# Side-chain substitutions in a minibinder against a DUF1836 protein

The target is a DUF1836 domain-containing protein from Bacillota, possibly a single domain of it.

Target sequence: METVFPGTVIERRGKNAREFLDSVFFATDGIMLSQVRKITALETPALQNWVNRGLVERPDEKMYSKNQLARIILINMLRSVTKNENIGKIMTYINGSATSRDDDIIGEADLYIYICEILDKITFETLLSPDELNILTENTIKDYIEPFGGAHKRLCNGIKMILLYYAASLIKGRADIIMEGIVND

Starting minibinder: MLSDEEVDKLFKNLKKYAEIIGKVDENALKEFKELFKNGKATEESIKDYLEKLGLYDEGLFKFMVERIQ

Predicted complex (target, then binder):
């Protein structure tokens, strides 16, 4: 288990992702940019770029919802290893049109919770075995009730894509630390 | 006006939030809870304590101000 929640700078301290998100939104349905930045360490220009490009829905009255925060976190998990265009394709594959909630198959908060649940159990060997990754993913989402036919398969595939890209980001991050140590010595 | 039980729950949740993204300052939390419990919290004191805890957010501020009415 990582010491922080994936895509954030927040220490887990024995809490799961559901507890994390519920605690942030215990009083309100939305948080302001300053709190999003505290959670993610994102700079304002990066987040504004995502909103302007339609990768993240524009906040309502400066307030980011739980699903908007989760979407920002998911994008943050992937951005070091793949382009915003590809991240957009992944999110569109899972939830369809970014401008309509009619064809959404899952709220981003619930997606993030499933991903964190899998990351808590997964080994590198399981991640690199397509059959084992599929079995673990299917078992984790077994309580998912699809809103329409095909949604379950789409969710499973989306989760596996995110897990693989995120694992790549962690590997890259470790290599970057070693490289930085060489340069600064 | 919240009951003692409602204040206890509110401040338990506030402490959890401070543990996640804020500053866990036990004295500030205790002082803030006392003001709330005794009906002495004001808009200004709510803002000041939320800032001390690193939790200031306009939504949370308004939520808490509504609870002192």
């Amino acid at each position: 288990m990582e010491t922080v929640f994936p895509g954030t700078v927040i220490e887990r301290r024995g809490k799961n992702a559901r507890e994390f998100l519920d605690s942030v939104f215990f009083a309100t349905d939305g948080i302001m940019l300053s709190q999003v930045r505290k959670i993610t360490a994102l700079e304002t220009p990066a987040l504004q770029n995502w909103v302007n490009r339609g990768l993240v829905e524009r906040p309502d009255e400066k307030m980011y919802s739980k699903n908007q925060l989760a979407r920002i976190i998911l994008i943050n998990m992937l951005r070091s290893v793949t382009k915003n265009e590809n991240i957009g394709k992944i999110m569109t594959y899972i939830n369809g049109s970014a401008t309509s909630r009619d064809d959404d198959i899952i709220g981003e908060a619930d997606l993030y919770i499933y991903i964190c649940e899998i990351l808590d159990k997964i080994t590198f060997e399981t991640l690199l075995s397509p059959d084992e990754l599929n079995i673990l993913t299917e078992n984790t989402i077994k309580d998912y009730i699809e809103p329409f036919g095909g949604a379950h398969k789409r969710l499973c595939n989306g989760i596996k894509m995110i897990l693989l890209y995120y694992a790549a980001s962690l590997i890259k991050g470790r290599a970057d630390i070693i490289m930085e140590g060489i340069v600064n010595d | 006006m919240l009951s003692d039980e409602e204040v206890d729950k509110l401040f338990k949740n506030l402490k959890k939030y401070a543990e996640i993204i804020g500053k866990v300052d036990e004295n500030a939390l205790k002082e803030f809870k006392e003001l709330f419990k005794n009906g002495k919290a004001t808009e200004e004191s709510i803002k000041d304590y939320l800032e001390k805890l690193g939790l200031y957010d306009e939504g949370l501020f308004k939520f808490m101000v509504e609870r002192i009415q």

All structures and binding effects here are model predictions, and experiments might show something different.

## Helix 1 and the approach to helix 4

Round 1 makes the substitution I21T in the binder's first helix, where isoleucine rests against the target's Q35 and I39. The result is a large predicted loss, and the starting design stays. The variant has no reliable placement on the target. Threonine keeps the branched shape but is smaller and more polar, so it probably covers I39 poorly.

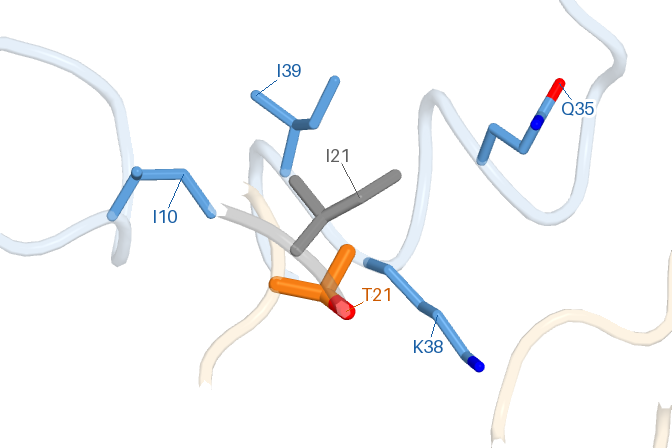
I21T beside target I10, Q35, K38 and I39, with the old side chain gray, the new one orange and target residues blue. Here and below, any dashes link polar atoms that lie close in one sampled model; the text goes by what most predictions agree on, which may be fewer bonds.

Round 2 tries D57N+G59P. The binder's loop residue D57 lies against target M32 and Q35 and hydrogen-bonds to the M32 backbone, while G59, in helix 4, only grazes target T28 and M63. The pair is predicted to be damaging and is dropped. No convincing complex emerges, and either the lost charge or the stiffer backbone could be responsible.

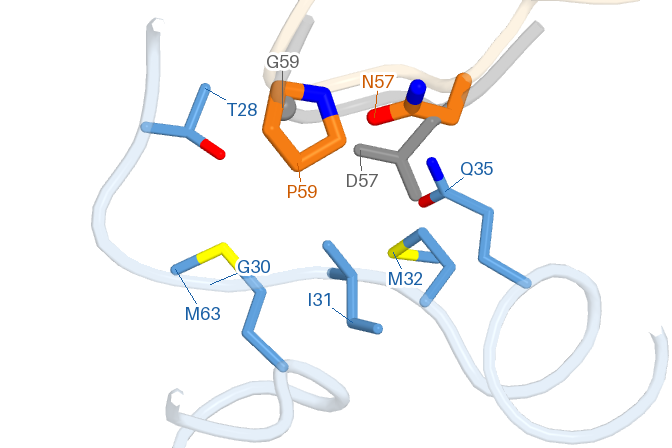
D57N+G59P near target T28, M32, Q35 and M63.

Round 3 combines N13E, at a helix 1 residue touching target F26, with D57E, at the aspartate bonded to target M32. They are predicted to be tolerated but bring no gain, so neither is kept. E13 still meets F26, whereas the longer E57 merely brushes target T28, Q35 and M63. The binder's L55 and Y56 lose their backbone hydrogen bonds to Q35, and its I20 reaches target V24. The loop's original bonding pattern thus seems dispensable.

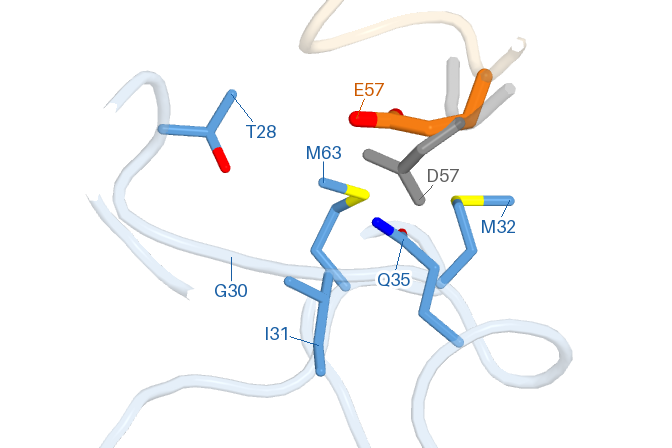
D57E among target T28, M32, Q35 and M63.

In round 4, N13G+M64F replaces the asparagine on target F26 and a helix 4 methionine with no lasting target contact. This is predicted to be advantageous and becomes the best design so far. G13 hardly reaches F26, and F64 makes no consistent contact at this stage, so the contacts do not explain the gain.

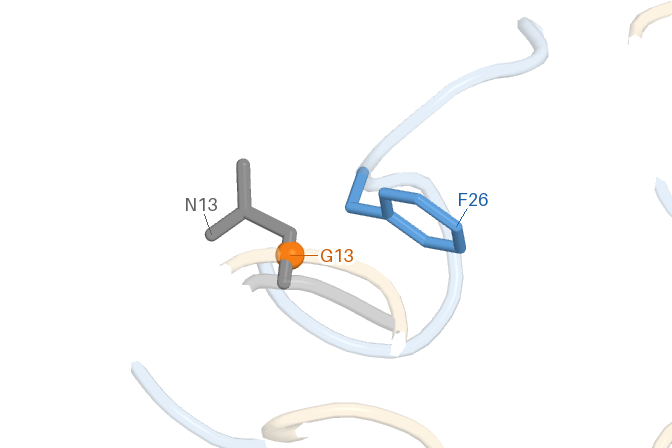
N13G next to target F26.

## The surface from target I39 to F26

Round 5 introduces L14E+I21S. The binder's L14 sits on target F26, and its I21 now touches target I10, K38 and I39. A large predicted loss follows, and both are discarded. The model finds no dependable binding arrangement. Each substitution puts a polar group where a hydrocarbon met nonpolar surface, a likely cost, though their shares cannot be separated.

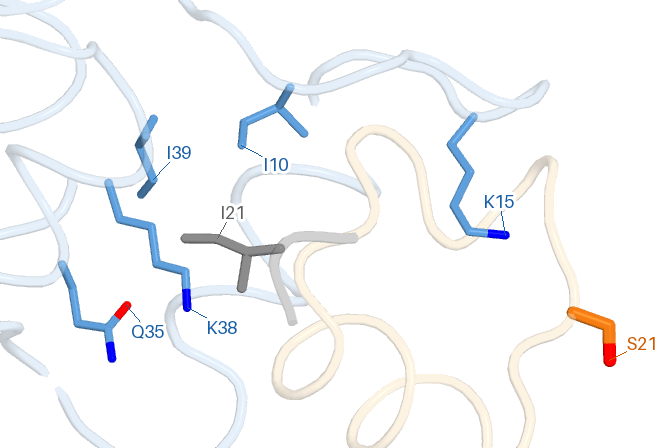
I21S near target I10, Q35, K38 and I39, with the variant superimposed on the earlier design's pose.

Round 6 changes that same isoleucine, against target I10, K38 and I39, through I21F alone. The outcome is a predicted gain, and F21 is carried forward. Its ring lies against target V24, Q35 and I39, and its backbone hydrogen-bonds to K38. The binder's K16 and F63 also reach target K15 and F26, respectively, while its E19, G54 and Y56 lose backbone hydrogen bonds. Together with the threonine and serine variants, this suggests that the site rewards a large nonpolar side chain.

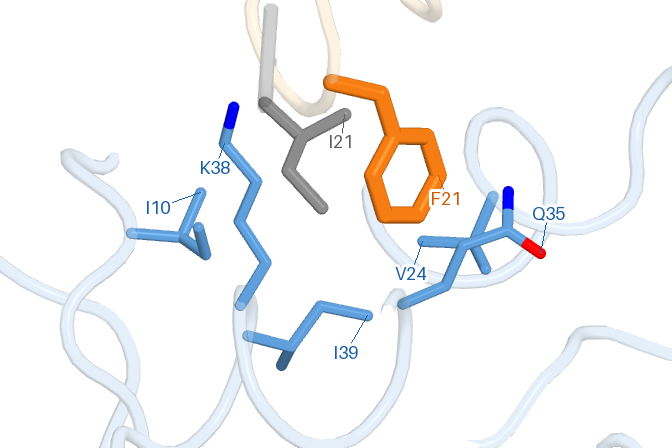
I21F among target I10, V24, Q35, K38 and I39.

Round 7 pairs V7T, at a helix 1 valine with no regular target contact, with G59P, at the glycine skimming target T28. The combination is predicted to be advantageous and is adopted. T7 stays clear of the target, P59 lightly touches target T28 and M63, and the binder's F63 leaves target F26. Proline may steady the start of helix 4, although neither substitution is isolated. Its loss in round 2 may therefore reflect D57N or the different background.

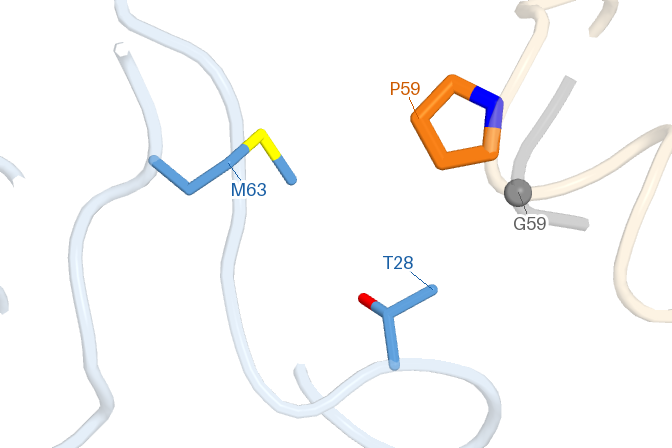
G59P beside target T28 and M63.

Round 8 tests L14I+Y17H in helix 1. Both original residues contact target F26, and Y17 also covers target V24 and hydrogen-bonds to Q35. The pair is predicted to be severely damaging and is not retained. I14 and H17 still touch F26, joined by the binder's L10, but histidine gives up V24 and Q35 and bonds to the backbone of target S23. The shorter ring may be unable to span the site, and isoleucine's branching may also fit the helix less well.

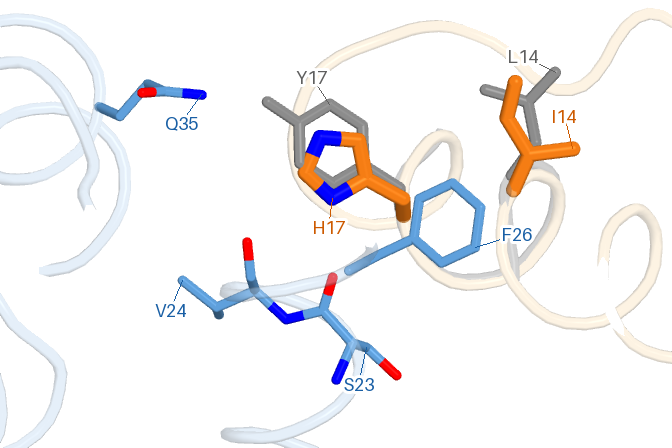
L14I+Y17H facing target S23, V24, F26 and Q35.

Round 9 makes three substitutions, I20D+L60G+F63Y. The binder's I20 nestles against target I10, F20 and S23, its L60 against F26, and its F63 against A27. The predicted loss is large, and the best design so far is unchanged. No trustworthy complex is obtained. A charge in a nonpolar site, a missing leucine side chain and an added hydroxyl could each contribute.

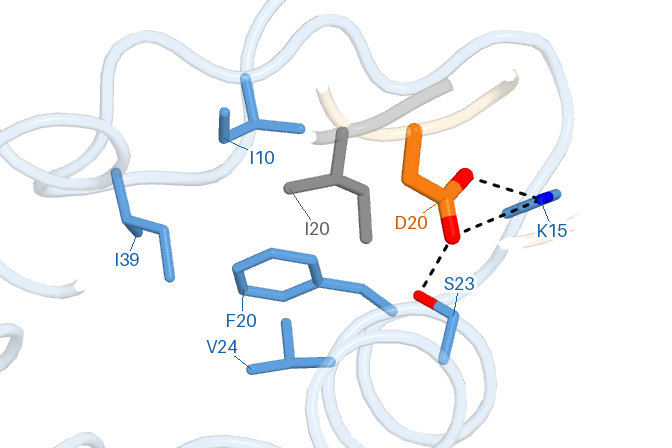
I20D near target I10, F20, S23, V24 and I39.

## The loop at target M32 and the flanking helices

Round 10 applies K37Y+L55V+D57T. The binder's K37, in helix 2, and L55, in the loop, have no persistent target contact, while D57 leans on target M32. Together they give a predicted gain, and all three are kept. Y37 and V55 remain out of contact, T57 stays on M32, and the binder's P59 settles against target M63, although F21 loses its backbone bond to target K38. Threonine's methyl group may suit the neighbouring methionine, but the credit belongs to the set.

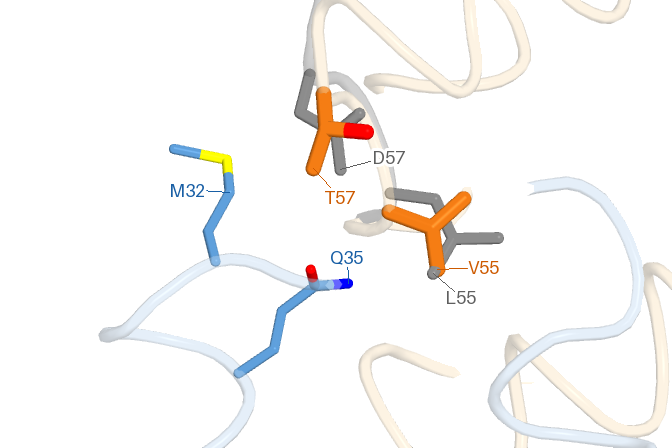
L55V+D57T near target M32 and Q35.

Round 11 turns to L14M+I20M, replacing the leucine on target F26 and the isoleucine on target I10, F20 and S23. A heavy loss is predicted, and neither is kept. Both methionines preserve those contacts, and M20 adds target V24. Among other shifts, however, the binder's F21 trades target V24 and Q35 for I10, and its E19 loses a salt bridge to target K15. The longer, more flexible side chains may disturb the seating of helix 1.

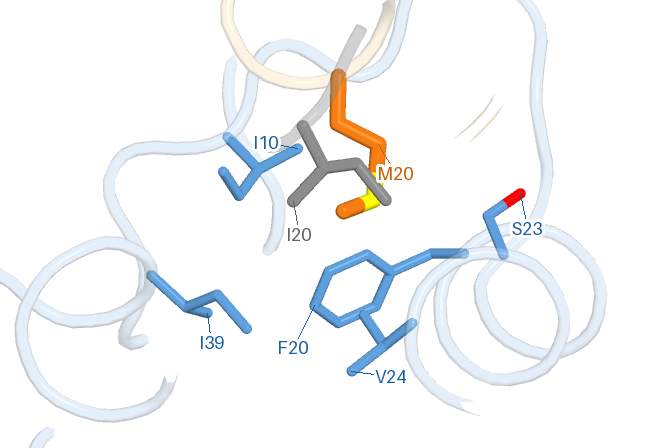
I20M among target I10, F20, S23, V24 and I39.

Round 12 examines G13K+F21I+T57N. Beforehand, the binder's G13 scarcely meets target F26, F21 spans target V24, Q35 and I39, and T57 touches target M32. The set is predicted to be strongly damaging and is set aside. K13 reaches F26 and the binder's G54 regains a backbone bond to target K38, but I21 holds only I39, and N57 just brushes M32 and Q35. Losing the ring is a plausible cause, given round 6, though asparagine at position 57 also featured in the loss of round 2.

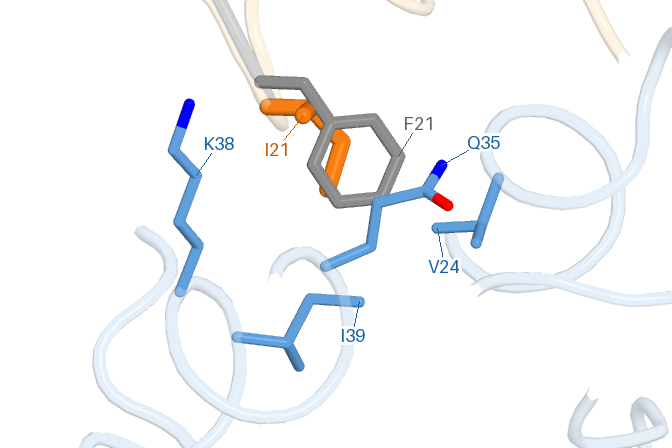
F21I beside target V24, Q35, K38 and I39.

## The surface around target F20, F26 and A27

Round 13 makes the single substitution I20F, where the binder's isoleucine meets target I10, F20 and S23. It brings a large predicted loss, so isoleucine stays. The ring touches the same three residues, and the contacts alone give no explanation. Since the aspartate and methionine variants also lost, albeit with other substitutions, this site may need isoleucine's compact nonpolar shape.

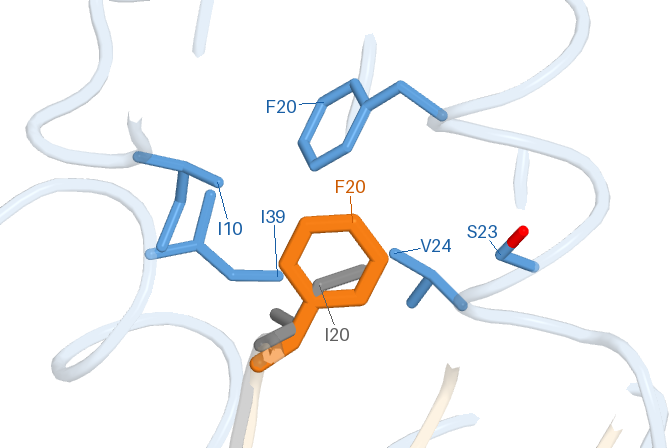
I20F against target I10, F20, S23, V24 and I39.

In round 14, F63L alters the helix 4 phenylalanine resting on target A27. This is predicted to be highly damaging, and phenylalanine is retained. Leucine still reaches A27, but the binder's P59 comes away from target M63. The broad ring may help hold helix 4 in position. Tyrosine appeared only within the three-part loss of round 9, so whether another aromatic would serve is unresolved.

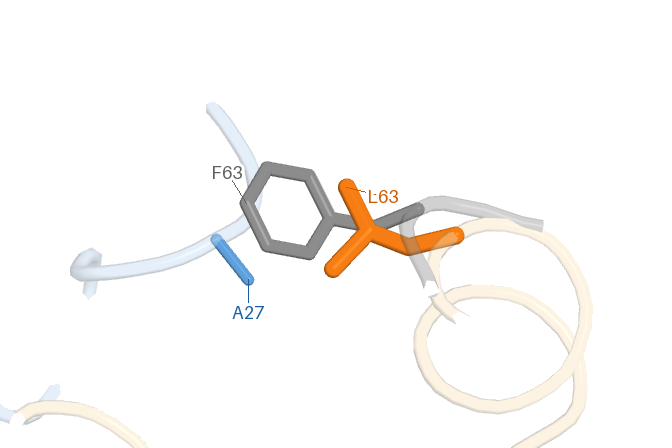
F63L next to target A27.

Round 15 tries Y17M+F64E. The binder's Y17 lies on target V24 and F26 and hydrogen-bonds to Q35, and its F64 by now also contacts F26. The pair produces a large predicted loss and is dropped. The variant cannot be placed with confidence. Methionine, like histidine earlier, lacks tyrosine's hydroxyl-tipped ring, and glutamate brings charge beside F26, so either may be at fault.

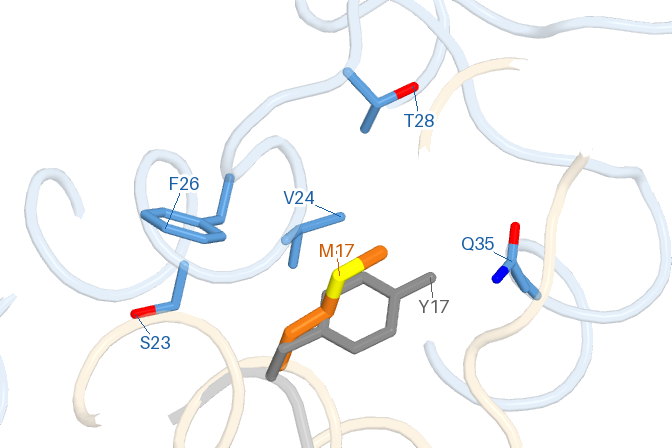
Y17M near target S23, V24, F26, T28 and Q35.

## What the target asks of a binder

The best design overall comes from round 10 and carries V7T+N13G+I21F+K37Y+L55V+D57T+G59P+M64F. It shows a large predicted gain over the start, with a confidently modelled interface.

Final minibinder: MLSDEETDKLFKGLKKYAEIFGKVDENALKEFKELFYNGKATEESIKDYLEKLGVYTEPLFKFFVERIQ

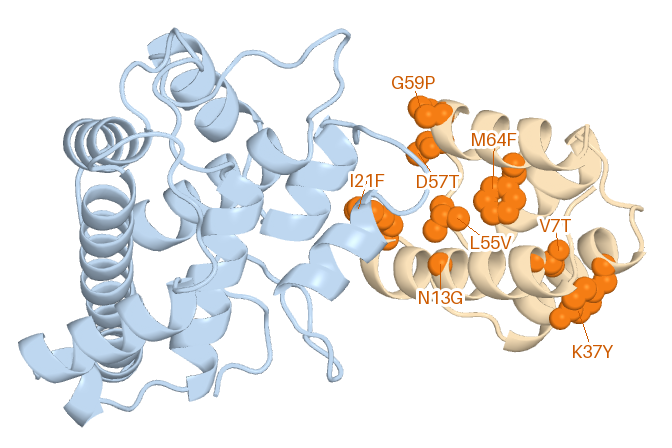
The whole final complex, with the target pale blue, the binder pale orange and side chains that differ from the start as orange spheres.

The predictions favor a largely nonpolar face built from helices 1 and 4. The clearest preferences, each supported by a single substitution, are phenylalanine at binder position 21 across target V24, Q35 and I39, isoleucine at 20 against target I10, F20 and S23, and phenylalanine at 63 over target A27.

Evidence from combined substitutions is less certain. It favors surrounding target F26 with the binder's L14, Y17, L60 and F64, with the tyrosine also bonding to target Q35. At the edge, the binder's T57 and P59 suit target M32 and M63, and its E19 pairs with target K15, while the loop's backbone hydrogen bonds appear expendable.

The predictions disfavor small polar or charged residues at the central nonpolar positions, and possibly asparagine at 57. They also warn against treating hydrophobic side chains as interchangeable: an aromatic ring is expected to help at binder position 21 and to hurt at neighbouring position 20.